Point mutations in a minibinder against a Rhodanobacteraceae DUF2190 family protein

The target is a DUF2190 family protein from Rhodanobacteraceae, and the sequence used may represent one domain of it. The site consists mostly of loops, including the amino terminus, together with a short stretch of strand.

Target sequence: MSLQLRSSFDQIKTVQLTLAGATNAHVPVLQNGHLLIPTDYALANAINGFVYQSEISDAPKAAVAWSALDKLYWDNTAKVITNVATSNTLIGYALQDALSGDAITGLVAFNAFAA

Starting minibinder, 90 residues: GFLERFRRNMERLAEEALRDPAAVWDEVLREVDRALREVREELARRGLLDEEKIAGYRRWVEEIKEAAVKTPAYGSWFIRNIIYNIERLA

Predicted complex (target, then binder):
């Protein structure tokens, strides 16, 4: 299942940017130490919208368990959300418990600027 | 229609990818190529075809292969995300 934006539209915070590489809808990209979620497909050097704050669900998840309100991080090597901080980028916190066997997240409070 | 068959095939591949994403990747690419041929034909009929966009998307799918086959959770998720993106391209 693709990543879902779970906030209402007026609570989803976006910015328009032009990035050097192509970007795909809902495939997170790490830019200058901040995780961003493109809203659409855009070619390299074309303008796109990027979500920097939203409640989200169904993102790719590491094989770790966590509790609601645990801090969550993006592992840019494995391309998954994890609760392991070392070498990963803070992206918000869990809104639900998760099992180690879950391959996708439940509800997450995502914020690219949570640090 | 064709998008429904594409979705069913890709959902099966995404489930199999949880066990071994490298094992399914060639079939994923064949399904993507088949789907993109149909998308090109449909958009051309409507006068909306942007070949640079479609070809760019195909290149991006190829470029993500290494990451997609390395991590089963990401690989499975990415295969489902391809469904989402191809449906939006059509």
């Amino acid at each position: 299942m693709s990543l879902q934006l779970r906030s209402s539209f007026d609570q989803i915070k976006t910015v328009q940017l032009t990035l050097a590489g192509a970007t795909n809808a809902h495939v997170p990209v790490l830019q200058n130490g901040h995780l961003l979620i493109p809203t659409d497909y855009a070619l390299a050097n074309a303008i796109n919208g990027f979500v920097y704050q939203s409640e989200i669900s169904d993102a790719p998840k590491a094989a770790v368990a966590w509790s609601a309100l645990d801090k969550l991080y993006w592992d840019n090597t494995a391309k998954v959300i994890t609760n392991v901080a070392t070498s990963n980028t803070l992206i918000g916190y869990a809104l639900q418990d998760a099992l180690s066997g879950d391959a996708i997240t439940g509800l997450v409070a995502f914020n690219a600027f949570a640090a | 229609g064709f998008l429904e068959r594409f979705r069913r095939n890709m959902e099966r591949l995404a489930e199999e990818a949880l066990r071994d994403p490298a094992a399914v990747w060639d079939e994923v690419l064949r399904e993507v190529d088949r789907a993109l041929r149909e998308v090109r034909e449909e958009l051309a009929r409507r006068g909306l075809l942007d070949e640079e966009k479609i070809a760019g998307y195909r290149r991006w799918v190829e470029e993500i292969k290494e990451a997609a086959v390395k991590t089963p959770a990401y690989g499975s998720w990415f295969i489902r995300n391809i469904i989402y993106n191809i449906e939006r391209l059509a």

All structures and mutational effects here are computed, and none is measured by experiment.

In the starting model, binder helix 3 lies against target Asn24, Val27, Tyr41 and Leu43 and reaches Lys79 in the strand. The following loop meets target Ala78, and helix 4 covers the target's first residues, the loop from Asn24 to Val27, and the surface around Asp40 and Pro60. Each trial makes a mutation in the template, meaning the best design so far, and is judged against it.

1. Mutating binder tyrosine 74 to glutamine, in helix 4, gives a large predicted loss. In the template the tyrosine ring rests against target Pro60 and Lys79, whereas the variant cannot be placed on the target with confidence. A proline ring and the hydrocarbon stem of a lysine both suit a flat aromatic partner, which a flexible, polar glutamine probably cannot replace.

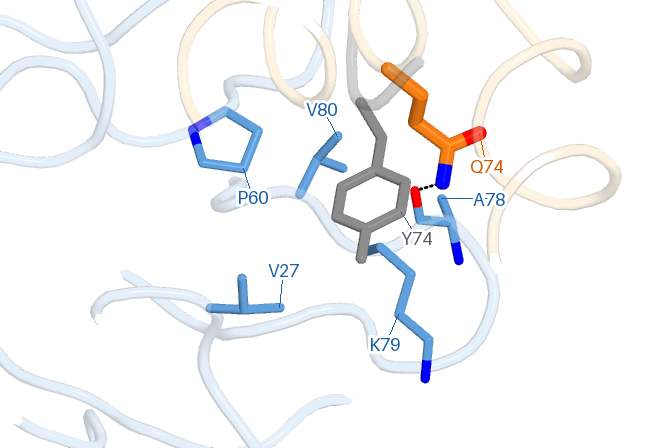
Tyrosine 74 to glutamine, with the old side chain in gray, the new one in orange, and target Val27, Pro60, Ala78, Lys79 and Val80 in blue. The close-ups each come from a single predicted structure, whose polar contacts are dashed; the text goes by what most predictions agree on, which may be fewer bonds.

2. With arginine 37 changed to glutamate in helix 2, the binder comes out ahead in the prediction. Neither residue keeps a contact with the target. Elsewhere, binder Tyr84 gains a hydrogen bond to target His26, and binder Ala73 leaves target Ala103. These distant shifts do not establish why reversing the charge helps. The Glu37 variant becomes the template.

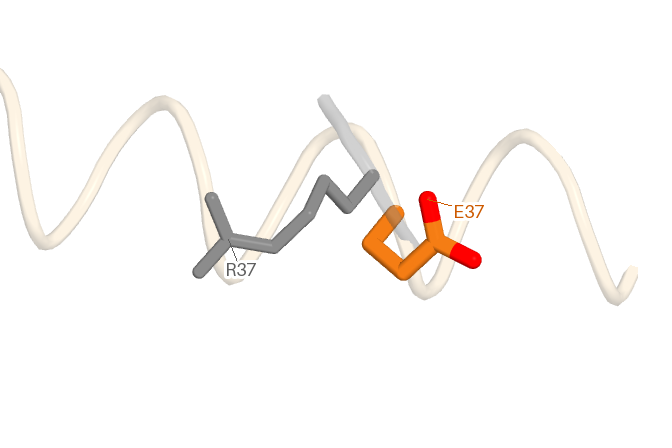
Arginine 37 to glutamate, with no target residue near enough to be drawn.

3. The predicted effect of mutating tyrosine 74 to serine is strongly negative. The ring's packing against target Pro60 and Lys79 is removed, and the model finds no reliable arrangement for the complex. Since a short polar residue fares as a longer one does, the likely requirement is the broad packing surface of the ring. Tyr74 stays.

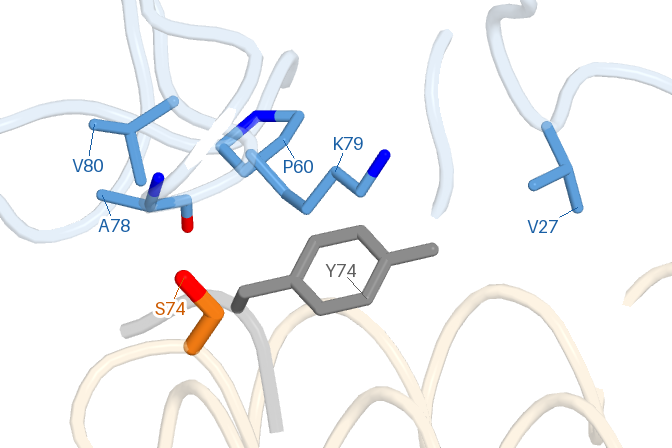
Tyrosine 74 to serine, overlaid on the template's pose, with target Val27, Pro60, Ala78, Lys79 and Val80.

4. Changing tyrosine 84 to lysine in helix 4 puts the variant far behind in the prediction. The tyrosine lies on target Ala25 and His26 and hydrogen bonds to the histidine, while the lysine makes no lasting contact. Binder Arg80 also loses target Met1, and binder Asn81 loses its hydrogen bond to the backbone of target Ala25. A charged side chain may prefer solvent to this patch, loosening the neighbouring turn of helix. The mutation is not kept.

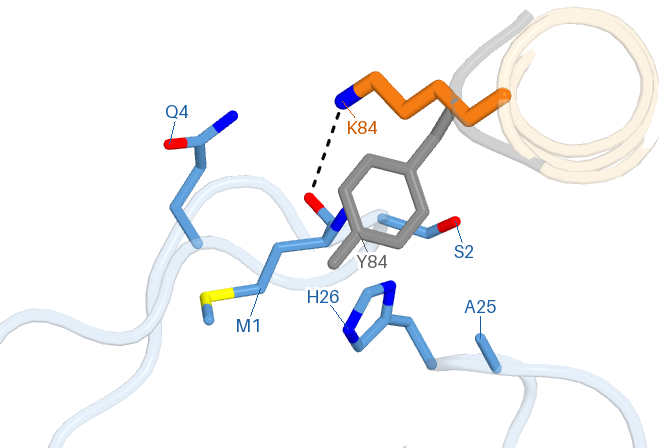
Tyrosine 84 to lysine, beside target Met1, Ser2, Gln4, Ala25 and His26.

5. Mutation of phenylalanine 2 to tyrosine, in binder helix 1, yields a predicted gain. The position has no stable contact with the target, with or without the added hydroxyl. At the interface, binder Trp77 gains packing against target Ser2, while binder Trp60 loses target Ala22 and binder Tyr84 loses its hydrogen bond to target His26. This exchange offers no clear explanation. Tyr2 joins Glu37 in the template.

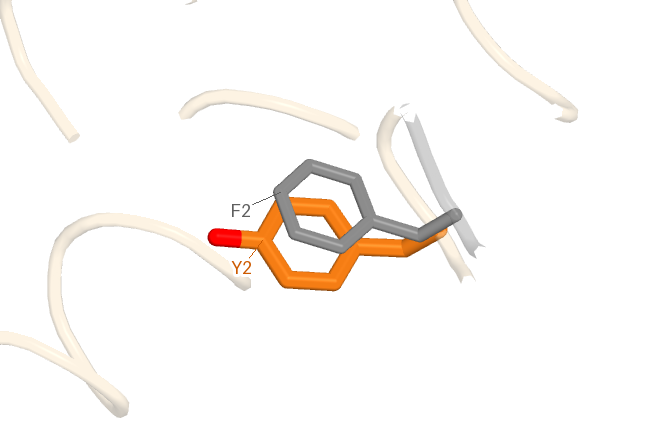
Phenylalanine 2 to tyrosine, with no target residue within drawing range.

6. For asparagine 85 to glutamine, in helix 4, the predicted loss is large. The asparagine sits against target Ala25 and hydrogen bonds to its backbone, but the variant has no dependable docked position. Glutamine offers the same amide on a side chain one methylene longer. Because a backbone partner has little freedom to adjust, the result suggests that exact reach matters here. The template retains Asn85.

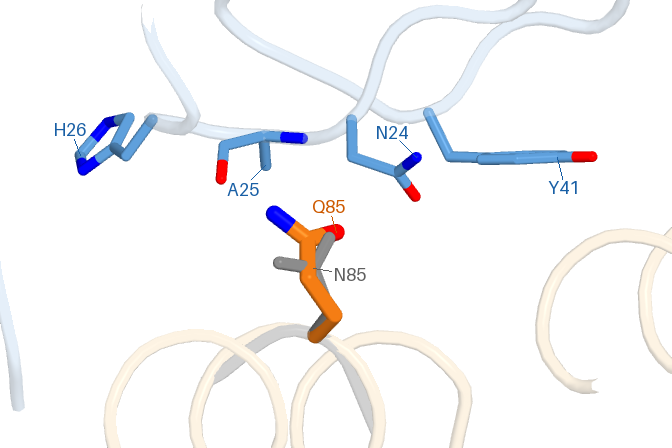
Asparagine 85 to glutamine, superposed on the template's pose, with target Asn24, Ala25, His26 and Tyr41.

7. Mutating lysine 53 to valine in helix 3 leaves the prediction essentially unchanged. Both side chains lean on target Tyr41. The lysine presumably contributes through its hydrocarbon portion, which valine can mimic, and its positive charge appears dispensable. With no advantage to the variant, Lys53 remains in the template.

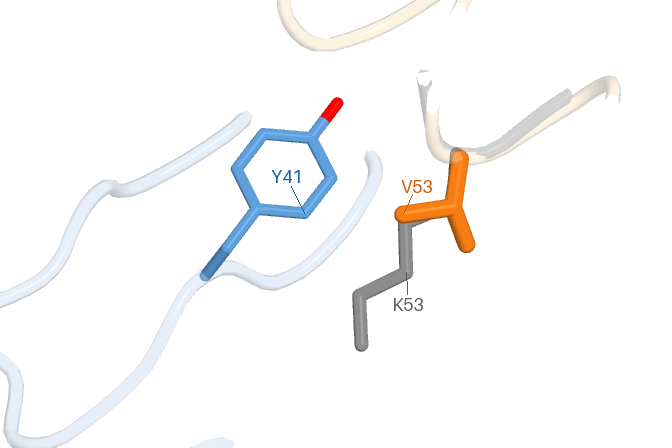
Lysine 53 to valine, next to target Tyr41.

8. When asparagine 81 is mutated to valine in helix 4, the design comes out far behind in the prediction. The asparagine hydrogen bonds to the backbone of target Ala25, and without it the binder's placement becomes uncertain. A valine side chain cannot form this bond, and its branched shape is also less favourable in a helix, so either property may contribute. Asn81 is retained.

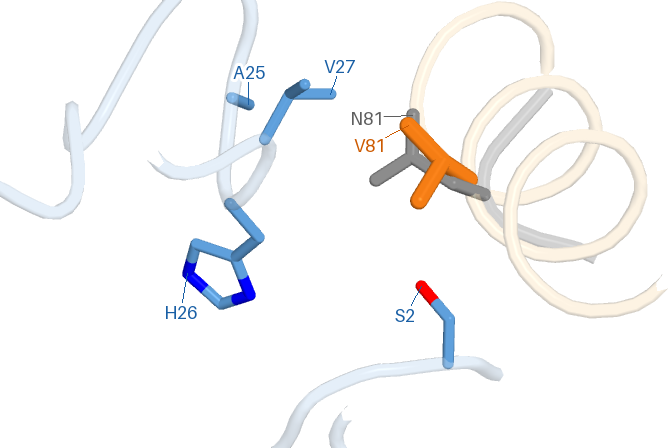
Asparagine 81 to valine, laid over the template's pose, with target Ser2, Ala25, His26 and Val27.

9. The mutation of isoleucine 64 to glutamate, in helix 3, has a positive predicted effect. Neither side chain engages the target consistently. Binder Trp60, one helical turn away, regains its packing against target Ala22, while binder Trp77 gives up contacts with target Ser2 and Pro28. The helices may settle a little differently, but the contacts leave the cause open. Glu64 is carried forward with Tyr2 and Glu37.

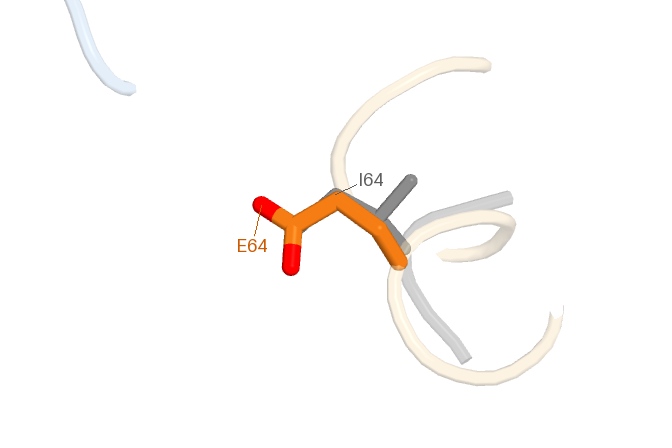
Isoleucine 64 to glutamate, with no target residue close enough to appear.

10. Changing phenylalanine 78 to tyrosine in helix 4 produces a large predicted loss. The phenylalanine touches target Val27 in the starting design but has no persistent target contact in the current template, and the variant cannot be docked reliably. A lost contact therefore does not account for the result. One possibility is that the ring occupies a tight, nonpolar space where a hydroxyl finds neither room nor a partner. Phe78 stays.

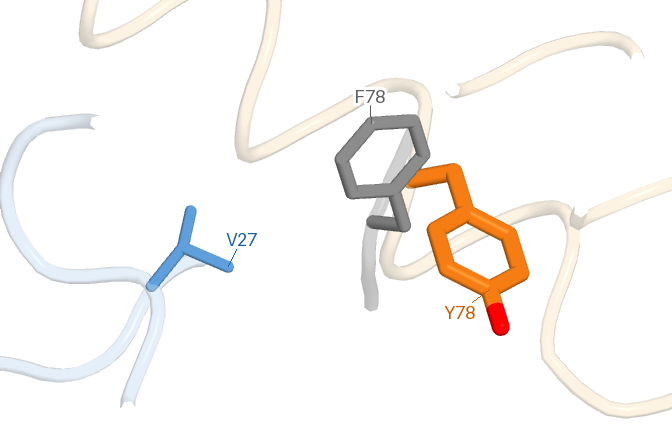
Phenylalanine 78 to tyrosine, near target Val27.

11. With asparagine 81 mutated to glycine, the predicted effect is strongly negative. In this template the asparagine hydrogen bonds to target Ser2 as well as to the Ala25 backbone, and glycine maintains neither bond. Binder Tyr84 also loses its packing against target Ala25, and binder Asn85 its hydrogen bond there. Together with the valine result, this suggests that the amide holds helix 4 against the loop, although both replacements could also destabilize the helix. The template is unchanged.

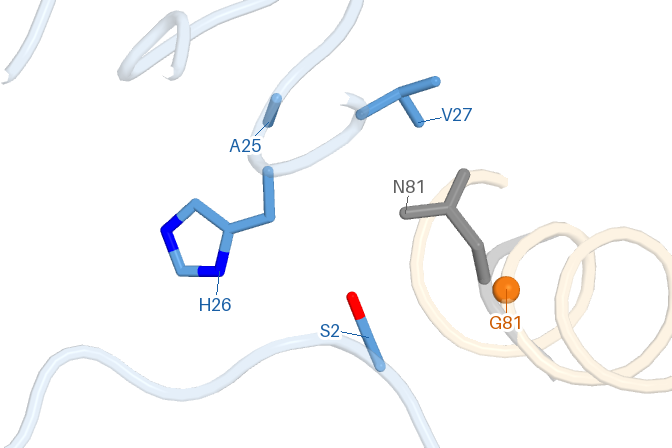
Asparagine 81 to glycine, with target Ser2, Ala25, His26 and Val27.

12. The variant with lysine 53 changed to arginine comes out about level with the template. Arginine preserves the packing against target Tyr41 and adds a backbone hydrogen bond with it, and binder Leu89 now reaches the same tyrosine. The added contacts bring no evident benefit, in keeping with a tolerant position, and the mutation is not adopted.

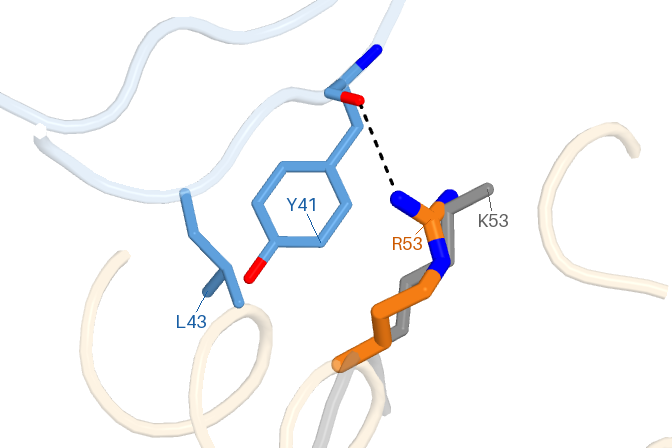
Lysine 53 to arginine, alongside target Tyr41 and Leu43.

13. Mutation of tyrosine 84 to methionine is roughly neutral in the prediction. The tyrosine covers target Ser2, Ala25 and His26. Methionine keeps the latter two, and binder Trp77 picks up target Ser2. Set beside the lysine result, this implies that the position needs an uncharged side chain able to pack against the loop, though not necessarily a ring. The template keeps Tyr84.

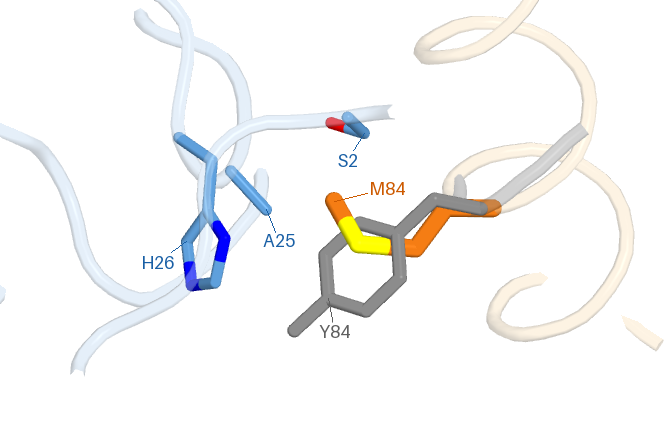
Tyrosine 84 to methionine, with target Ser2, Ala25 and His26.

14. Mutating alanine 67 to leucine in helix 3 leaves the design far behind in the prediction. Alanine fits against target Lys79, whereas leucine only grazes Thr77 and Lys79. Binder Thr71 loses both its packing against target Ala78 and its hydrogen bond to that residue's backbone, and binder Trp60 loses target Ala22. The bulkier side chain seems to prevent the close approach on which the adjoining binder loop depends. Ala67 is kept.

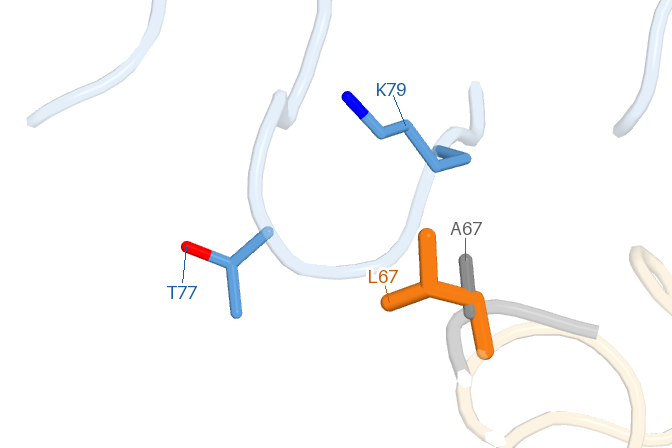
Alanine 67 to leucine, beside target Thr77 and Lys79.

15. Changing tyrosine 57 to glutamate in helix 3 gives neither a clear predicted gain nor a loss. The tyrosine contacts target Asn24 and Tyr41 and has a backbone hydrogen bond with the latter, while glutamate instead hydrogen bonds to Asn24. Binder Trp60 gains target Thr23, but binder Lys53 and Tyr84 lose their packing against target Tyr41 and Ala25, respectively. The new contacts may offset those given up. Tyr57 remains.

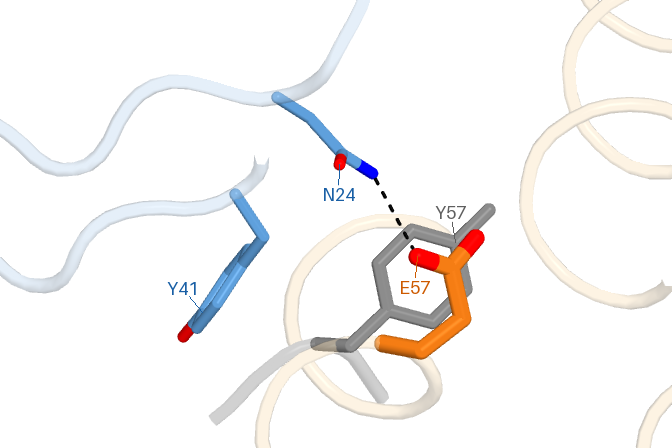
Tyrosine 57 to glutamate, with target Asn24 and Tyr41.

16. For glutamate 52 to alanine, in helix 3, the predicted effect is negligible. The glutamate lies against target Leu43, which the shorter alanine scarcely reaches. This contact at the edge of the site therefore seems to contribute little, and the template stays as it is.

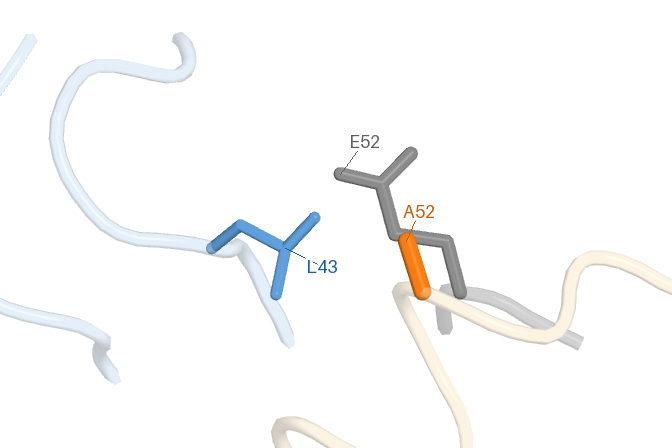
Glutamate 52 to alanine, near target Leu43.

17. With arginine 80 mutated to isoleucine in helix 4, the design is about even with the template. Arginine rests on target Met1, and isoleucine touches both Met1 and Ser2, while binder Lys53 gains a backbone hydrogen bond with target Tyr41. Nonpolar contact appears sufficient at the target's amino terminus, but offers no advantage, and Arg80 is retained.

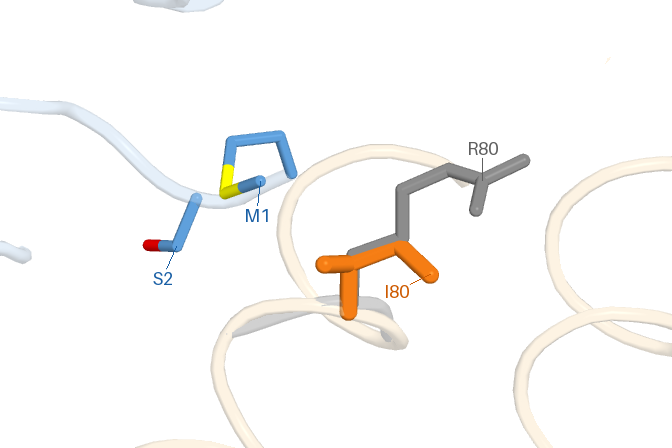
Arginine 80 to isoleucine, with target Met1 and Ser2.

The best design overall is the template established in trial 9, which combines phenylalanine 2 to tyrosine, arginine 37 to glutamate and isoleucine 64 to glutamate. It comes out far ahead of the starting design in the prediction, and its interface is modelled with confidence.

Final sequence: GYLERFRRNMERLAEEALRDPAAVWDEVLREVDRALEEVREELARRGLLDEEKIAGYRRWVEEEKEAAVKTPAYGSWFIRNIIYNIERLA

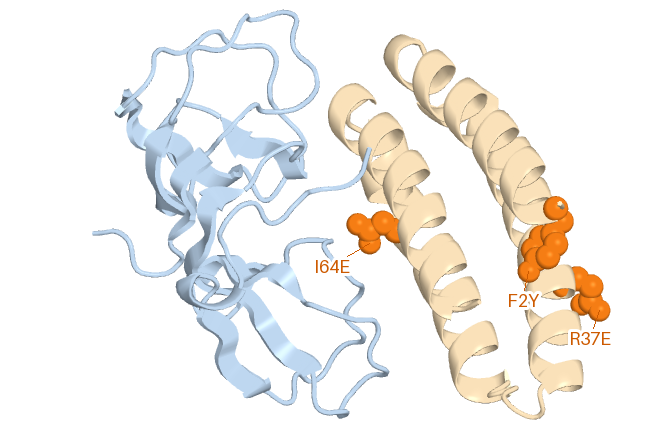
The final complex, with the target in pale blue, the binder in pale orange, and the side chains that differ from the start as orange spheres.

Against this target, the predictions favor a binder that sets helix 4 closely against the loops of the site. They favor asparagine at binder positions 81 and 85 to hydrogen bond with the backbone of target Ala25, an aromatic ring at 74 against target Pro60 and Lys79, and a sizeable uncharged residue, tyrosine or methionine, at 84. Phenylalanine is preferred to tyrosine at 78, and a small residue at 67 apparently lets binder Thr71 reach target Ala78. Binder Trp60 and Trp77 both pack against target Val27 and its surroundings, and binder Arg88 forms a salt bridge with target Asp40, although no trial tests these positions.

The predictions disfavor glutamine or serine at binder position 74, lysine at 84, removal of the amide at 81, a longer amide at 85 and added bulk at 67. Positions 52, 53, 57 and 80 accept the replacements tried without benefit. The predicted gains come from binder Tyr2, Glu37 and Glu64, none of which holds a target contact, so the favored design keeps its closely fitted interface residues and varies positions outside them.